The starting design was an antibody Fv seated against ArsD, the arsenical resistance operon repressor from Bacillus.

Target sequence: MKKLEVFDPAMCCPTGVCGPSVDPELTRIASALFLIEGKGFTVKRYNLASEPDVFIDNAKISQLLNEKGPSVLPIVLFNDEVVKEAAYPANDELAEWFEMDSSELSIKKSTNKLL

Starting design: VH: EVQLVQSGAEVKKPGASVKVSCKASGYTKPYTSIYWVRQAPGQGLEWIGEILLKNGLTNFNEKFKSRATLTVDTSTSTAYLELSSLRSEDTAVYYCARFRKKDYWGQGTLVTVSS VL: DIQMTQSPSSLSASVGDRVTITCKASQNIKESLAWFQQKPGKAPKGLIRSVDILESGVPSRFSGSGSGTDFTLTISSLQPEDFATYYCQQWWKDSFTFGQGTKVEIK

Backbone model:
């Protein structure tokens, strides 16, 4: 079983392209999560502003928010365990958890590949 | 290098239980799942379930959920499959496996159920 | 449940032949498909994961293709050591199913 849940801050732009400039880290994580879900794994993202009940109803998440405040976001759960706080996981971390090569988590710019 | 070594062959009567062990040795990662797969004589492969070595989280094929128990002993890096209420159709080779960038399989454990 | 249907159930081919085995899923599984090889009396061995990624040490004559529901394993030039049964396997959303297998015999 491999399930990833990402609890995003209220002001998160999950694609990294919601403003006049691109946020490369948000774009990187969005691409990696898209590829992981495409491999058949369960990936879920929740936003504090639009889905506050999901944060309240999860004891691990609500405890961290109460202890550390909203700056603890993002929080990442893998198989119901907290694996990351206040940062998105690197592709090497994701590859380790999902037992993939980290090269599978980035869209390579090679000739004749789909954009 | 990862190696999976299973317990020896078993002969059981209908209605009994069997417990098959799978010892993982060599380099192990914290998010490793052990998968259990069986193969009846002359038949294909059938998935039973999986267990995460770090925290013992399990996922079962619904066919086996009521009769199968998966456990892990973290001190010995050993996973266990227990199958109860055995019937003749449970006669099979039982494998433990790890599916990573490179898969690793145990040598198999023949379980024979006969009167 | 997701059913995986392989075809053919068995085939005979000569050394050097191109062999094609197909696997059909009962629903869209995107890229959650692997291919395994099993020789008589041995545990299975992974060949390809995620449709087209060769496992380490697997010869380049093996290739995979497809997406969604229809998948293909190809052996471009069959060798005597390729005599085996081949299984596809899906892992869509932590549900695991094997195809029934394809037995490849070398003439």
């Amino acid at each position: 079983m491999k399930k990833l849940e990402v609890f995003d801050p209220a002001m998160c732009c999950p694609t990294g392209v919601c403003g006049p400039s691109v946020d490369p880290e948000l774009t990187r994580i969005a691409s990696a999560l898209f590829l992981i879900e495409g491999k058949g794994f369960t990936v879920k993202r929740y936003n504090l502003a639009s889905e506050p009940d999901v944060f309240i109803d999860n004891a691990k998440i609500s405890q961290l928010l109460n202890e550390k405040g909203p700056s603890v976001l993002p929080i990442v759960l893998f198989n119901d365990e907290v694996v990351k706080e206040a940062a998105y996981p690197a592709n090497d971390e994701l590859a380790e958890w999902f037992e993939m090569d980290s090269s599978e988590l980035s869209i390579k710019k090679s000739t004749n590949k789909l954009l | 290098e990862v190696q999976l070594v299973q317990s020896g062959a078993e002969v059981k009567k209908p209605g009994a239980s069997v417990k098959v062990s799978c010892k993982a040795s060599g380099y192990t990662k914290p998010y490793t799942s052990i998968y259990w797969v069986r193969q009846a004589p002359g038949q294909g492969l059938e998935w039973i379930g999986e267990i995460l070595l770090k925290n013992g989280l399990t996922n079962f094929n619904e066919k086996f959920k009521s009769r199968a128990t998966l456990t892990v002993d973290t001190s010995t890096s050993t996973a266990y499959l227990e199958l109860s209420s055995l019937r003749s159709e449970d006669t099979a080779v039982y494998y433990c496996a790890r599916f990573r960038k490179k898969d690793y399989w145990g040598q198999g454990t023949l379980v024979t159920v006969s009167s | 449940d997701i059913q995986m249907t392989q075809s053919p159930s068995s085939l005979s081919a000569s050394v050097g032949d191109r062999v094609t085995i197909t696997c059909k899923a009962s629903q869209n599984i995107k890229e959650s498909l692997a291919w395994f090889q099993q020789k008589p009396g041995k545990a299975p061995k992974g060949l390809i994961r995620s449709v087209d990624i060769l496992e380490s040490g697997v010869p380049s004559r093996f290739s995979g293709s497809g997406s969604g529901t229809d998948f293909t394993l190809t052996i471009s030039s069959l060798q005597p050591e390729d005599f085996a049964t081949y299984y596809c396997q899906q892992w869509w959303k932590d549900s695991f199913t094997f195809g029934q297998g394809t037995k490849v015999e070398i003439k």

Numbering runs sequentially along each chain, with no antibody scheme applied. Every structure and outcome here was computed, and none was checked experimentally.

Heavy-chain Tyr31 lay against target Phe78 and Trp97, CDR-H2 covered target Met1, Asn79 and Glu81, and CDR-H3 met the target's Glu99–Asp101 loop. The light chain gathered around target Gly38–Phe41, where a helix gives way to a loop, while its framework Arg49 paired with target Asp101 and Glu104. Each variant was made from the best design so far, the parent.

## Variant 1

With heavy-chain E50D/light-chain I53K, predicted affinity fell sharply. Heavy-chain Glu50 had hydrogen-bonded to the backbone of target Met1, and light-chain Ile53 had rested against target Glu104. Aspartate may have been too short to reach Met1, but the variant could not be placed reliably, and either replacement could have been responsible.

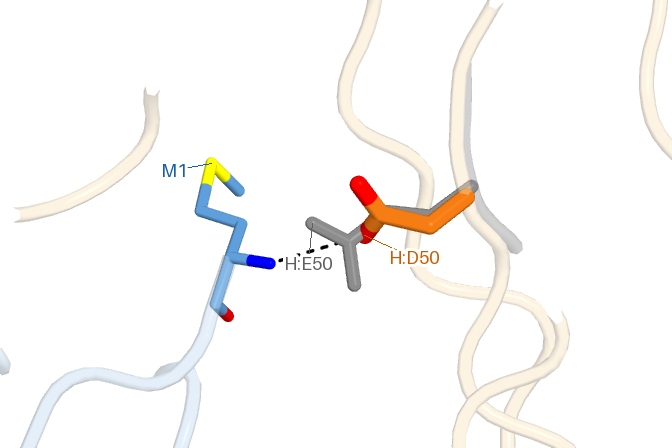
Heavy-chain E50D beside target Met1, with the old side chain gray, the new one orange and the target blue. Dashes in these pictures mark polar contacts in a single prediction; only those that persist from model to model count as bonds in the text.

## Variant 2

Light-chain W91A left the modelled hold tighter than the parent's. This CDR-L3 tryptophan had hydrogen-bonded to the backbone of target Lys39, whereas alanine only grazed Lys39 and Gly40. Light-chain Ser32 and Ser50 gained hydrogen bonds to Lys39, although light-chain Glu31 lost its salt bridge there. Removing the bulky ring probably let its neighbours settle against the helix end. This became the parent.

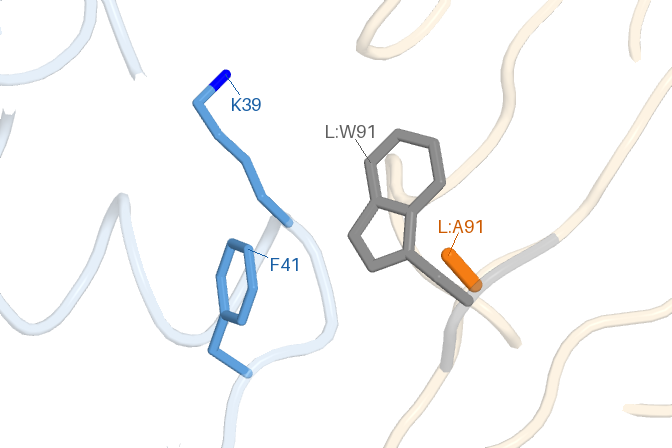
Light-chain W91A with target Lys39 and Phe41.

## Variant 3

The light-chain R49Y/K93L variant was predicted to bind far less tightly than the parent. Framework Tyr49 offered target Glu104 a hydrogen bond in place of a salt bridge. In CDR-L3, Leu93 kept the backbone bond to target Gly40 but lost lysine's salt bridge to Glu37 and its contacts with Phe41. Giving up charge pairing at both sites plausibly explained the drop.

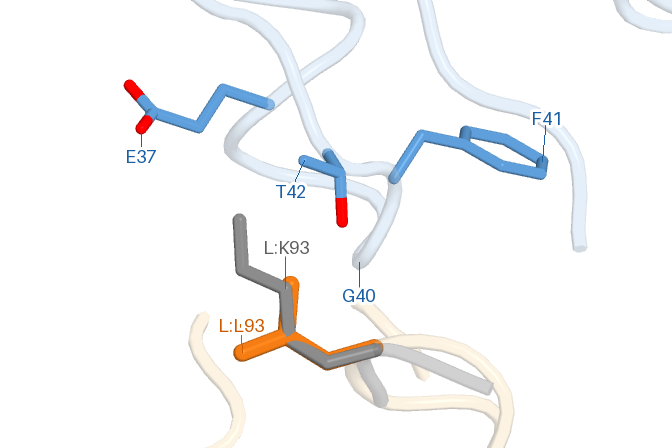
Light-chain K93L with target Glu37, Gly40, Phe41 and Thr42.

## Variant 4

Light-chain K93N/D94Y was classed as strongly affinity-reducing in the prediction. In the parent's CDR-L3, Lys93 had engaged target Glu37, Gly40 and Phe41, while Asp94 lay against target Met1. No dependable binding geometry emerged, so the contacts could not show which replacement did the damage.

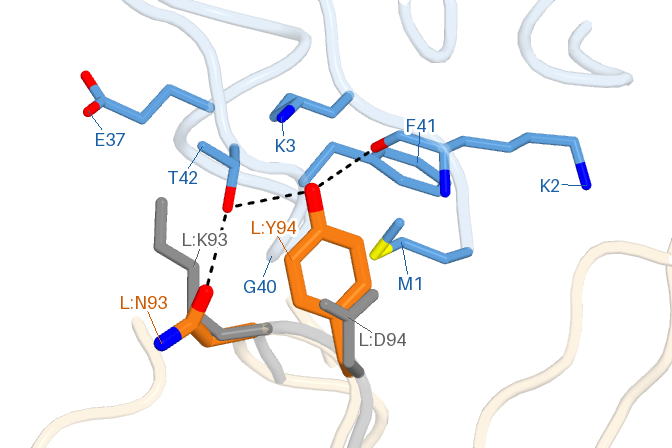
Light-chain K93N/D94Y near target Met1, Lys2, Glu37, Gly40 and Phe41.

## Variant 5

For light-chain S32Q, computed affinity decreased greatly relative to the parent. This CDR-L1 serine had sat against target Lys39 and hydrogen-bonded to its backbone. The variant's placement was uncertain, but glutamine may simply have been too long for such a close approach.

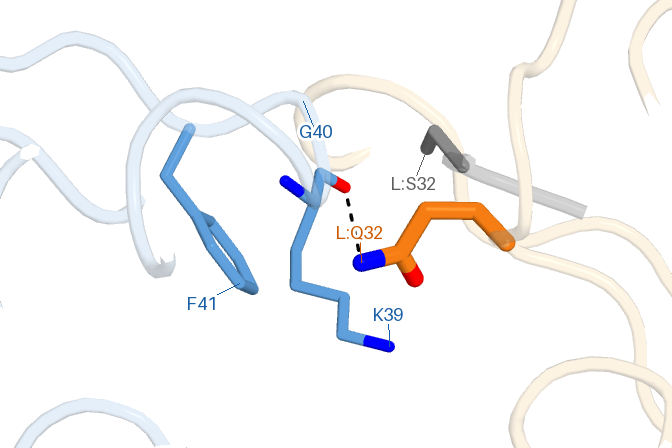
Light-chain S32Q with target Lys39, Gly40 and Phe41.

## Variant 6

With light-chain E55Q/K93G, predicted affinity rose. Gly93 gave up the salt bridge to target Glu37, but kept the backbone bond to Gly40 and added another to Met1. Light-chain Glu31 also regained its salt bridge with target Lys39. Glycine's flexibility may have helped the backbones pair. Position 55, in CDR-L2, made no lasting contact before or after, though removing a negative charge could also suit this acidic target. Both replacements were carried forward.

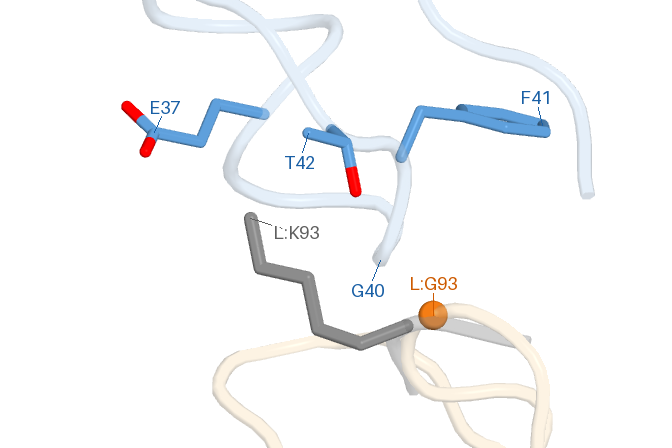
Light-chain K93G with target Glu37, Gly40, Phe41 and Thr42.

## Variant 7

Light-chain G93Y left the predicted hold far looser than the parent's. Glycine had bonded to the backbones of target Met1 and Gly40, and the tyrosine variant found no convincing fit. A large ring probably crowded that junction or changed the loop's shape.

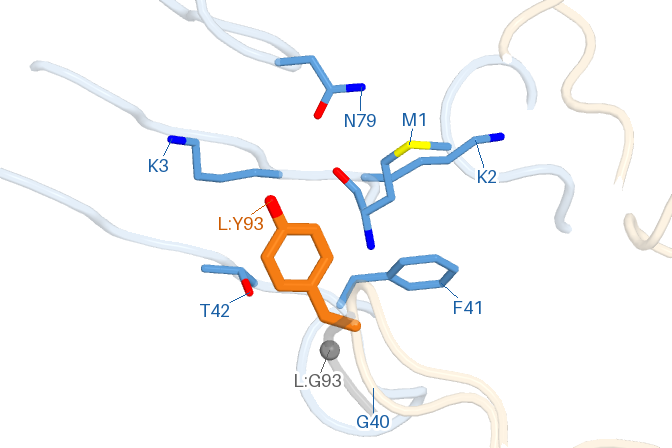
Light-chain G93Y, laid onto the parent's pose, near target Met1, Lys2, Gly40 and Phe41.

## Variant 8

The light-chain K30F/S32N variant was expected to bind less tightly than the parent. In CDR-L1, Phe30 only brushed target Gly38, where lysine had rested, and Asn32 touched target Lys39 without serine's hydrogen bond to its backbone. Light-chain Glu31 also lost its backbone bond to Gly38. Poorer hydrogen bonding at the helix end was a likely cause, though neither replacement was tested alone.

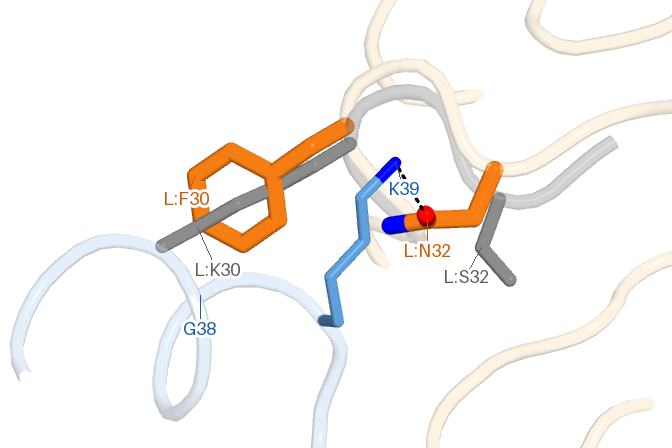
Light-chain K30F/S32N with target Gly38 and Lys39, the parent laid onto the new pose.

## Variant 9

Heavy-chain R100N/light-chain A91T came out as strongly affinity-reducing in the model. Heavy-chain Arg100 had leaned on target Phe41, and light-chain Ala91 had skimmed target Lys39 and Gly40. Lost packing or renewed crowding at position 91 could each have mattered, but there was no trustworthy structure to distinguish them.

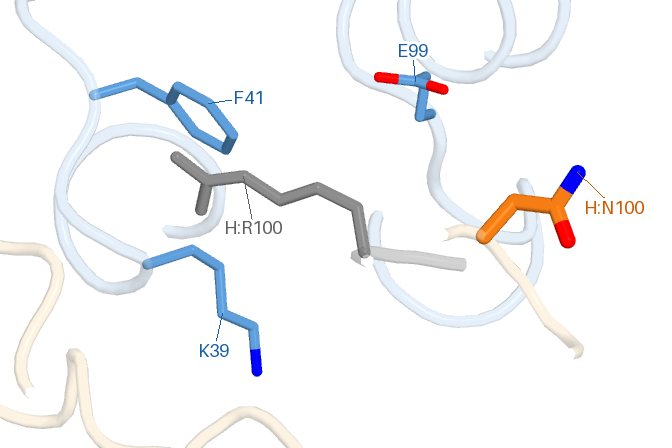
Heavy-chain R100N, laid onto the parent's pose, with target Lys39, Phe41 and Glu99.

## Variant 10

For heavy-chain L52F/F99L, computed affinity increased relative to the parent. In CDR-H2, Leu52 had scarcely reached the target, whereas phenylalanine lay against target Phe78 and Asn79. In CDR-H3, Leu99 made glancing contact with target Glu99, where phenylalanine had made nothing steady. Heavy-chain Glu50 gained a bond to the backbone of target Met1, while heavy-chain Lys54 traded its salt bridge with target Glu81 for packing. The new ring plausibly filled a gap, though its contribution was not isolated. Both replacements entered the parent.

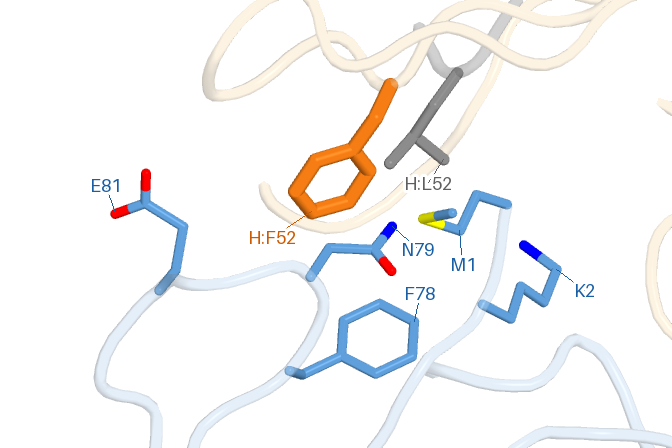
Heavy-chain L52F with target Met1, Lys2, Phe78, Asn79 and Glu81.

## Variant 11

With heavy-chain L99G, predicted affinity fell. Both residues hardly touched target Glu99, but heavy-chain Arg98 lost its salt bridge to that glutamate and heavy-chain Lys101 lost its packing against it. The effect was probably indirect, with a sizeable side chain at position 99 helping CDR-H3 keep its shape.

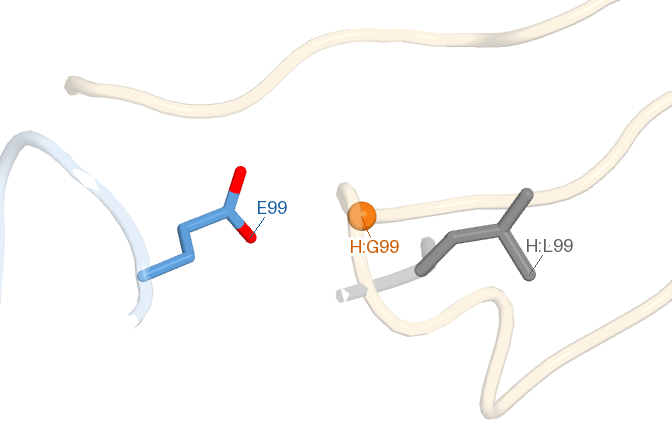
Heavy-chain L99G beside target Glu99.

## Variant 12

Heavy-chain F52E/K101E left the modelled hold looser than the parent's. Glu52 hydrogen-bonded to target Asn79 but lacked the ring's packing against Phe78 and Asn79. Heavy-chain Lys101 had rested on target Glu99 and Met100; glutamate stayed on that loop but brought its negative charge close to target Asp101. Lost packing and repulsion may both have contributed.

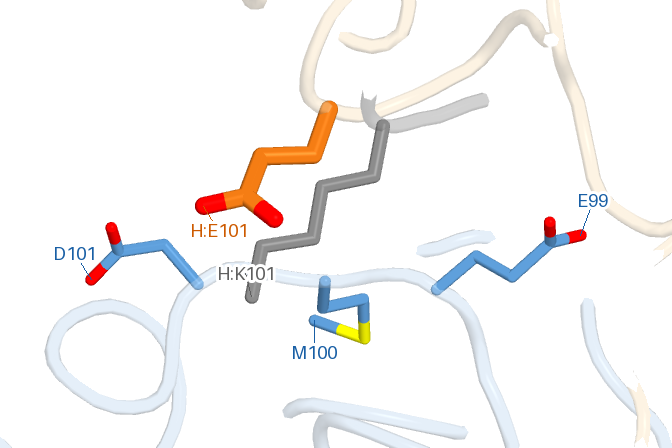
Heavy-chain K101E with target Glu99, Met100 and Asp101.

## Variant 13

The heavy-chain S33T/F52D variant was predicted to bind much less tightly than the parent. In CDR-H1, Thr33 hydrogen-bonded to target Lys2 and Glu99, where serine had only grazed Lys2. However, Asp52 lost hold of target Phe78 and Asn79, and heavy-chain Asn55 lost its bonds to target Asn79 and Glu81. The CDR-H2 losses apparently outweighed any benefit from the new bonds.

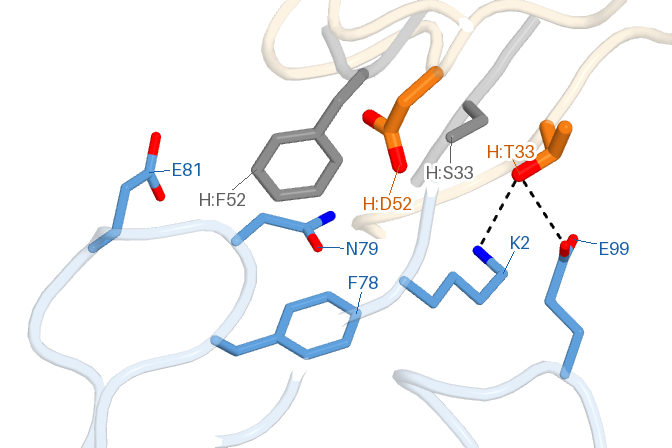
Heavy-chain S33T/F52D with target Lys2, Phe78, Asn79, Glu81 and Glu99.

## Variant 14

Heavy-chain Y35H was classed as affinity-reducing in the prediction. This CDR-H1 tyrosine had hydrogen-bonded to target Glu99, while histidine, presumably too short, made no stable contact. Heavy-chain Arg98 also lost its salt bridge to Glu99, and heavy-chain Glu50 its bond to target Met1.

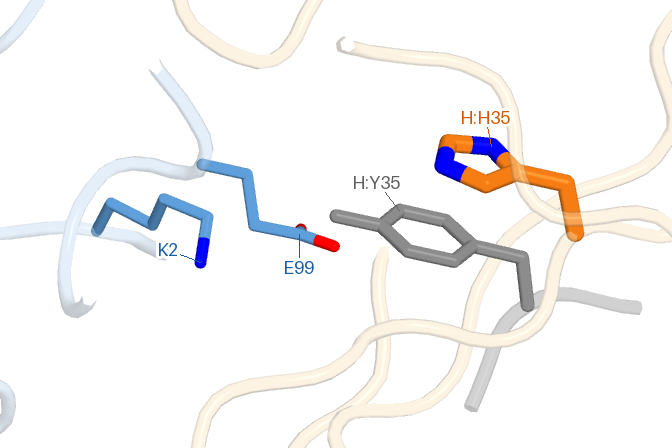
Heavy-chain Y35H with target Lys2 and Glu99.

## Variant 15

For heavy-chain F52D alone, computed affinity decreased steeply relative to the parent. Packing against target Phe78 and Asn79 vanished again, and heavy-chain Asn55 let go of target Glu81. Aspartate was therefore enough for a large loss without S33T, probably because a short, charged side chain suited neither the aromatic surface nor the nearby glutamate.

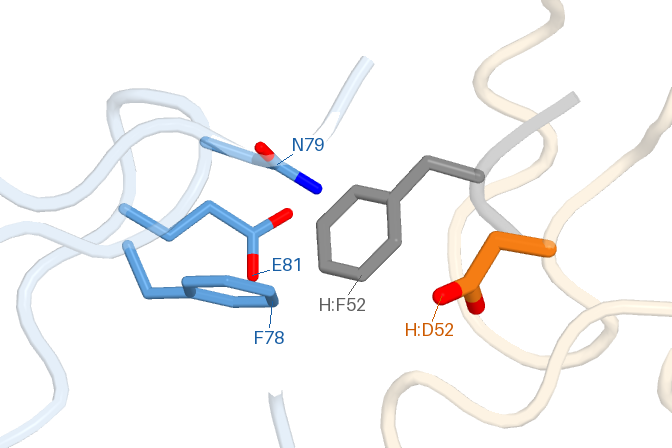
Heavy-chain F52D with target Phe78, Asn79 and Glu81.

## The resulting design

The best design was variant 10, carrying heavy-chain L52F/F99L and light-chain E55Q/W91A/K93G. It was predicted to bind far better than the start, with a confidently modelled interface.

Final design: VH: EVQLVQSGAEVKKPGASVKVSCKASGYTKPYTSIYWVRQAPGQGLEWIGEIFLKNGLTNFNEKFKSRATLTVDTSTSTAYLELSSLRSEDTAVYYCARLRKKDYWGQGTLVTVSS VL: DIQMTQSPSSLSASVGDRVTITCKASQNIKESLAWFQQKPGKAPKGLIRSVDILQSGVPSRFSGSGSGTDFTLTISSLQPEDFATYYCQQAWGDSFTFGQGTKVEIK

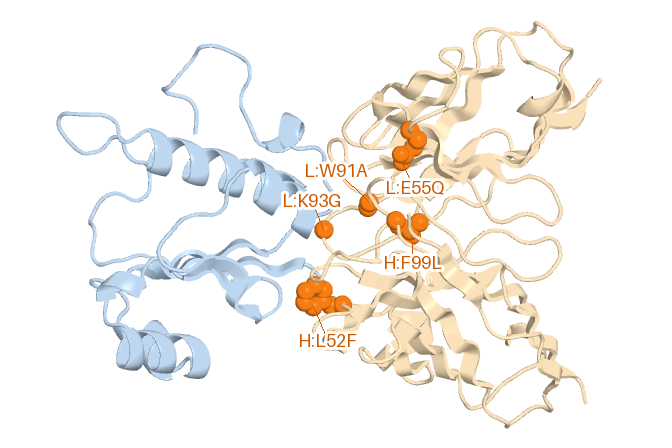
The final complex, with the target pale blue, the binder pale orange and side chains that differ from the start as orange spheres.

On the heavy chain, the predictions favored aromatic residues around target Phe78: Tyr31, which also reached Val83 and Trp97, and Phe52. They favored polar partners with enough reach elsewhere, namely heavy-chain Tyr35 and Arg98 for target Glu99, Glu50 for the backbone of target Met1, and Asn55 for target Asn79 and Glu81. The long side chains of heavy-chain Arg100 and Lys101 added packing around target Phe41, Glu99 and Met100. Some of these positions were never varied, so their roles rested on contacts alone.

On the light chain, the predictions favored small residues facing target Lys39 and Gly40, namely Ser32, Ala91 and Gly93. Light-chain Trp92 supplied packing there, Asp94 met the target's N-terminus, and Arg49 paired with target Asp101. The things to avoid, by these predictions, were bulk at light-chain positions 32, 91 and 93, an acid at heavy-chain 52 and possibly 101, histidine at heavy-chain 35, and glycine at heavy-chain 99.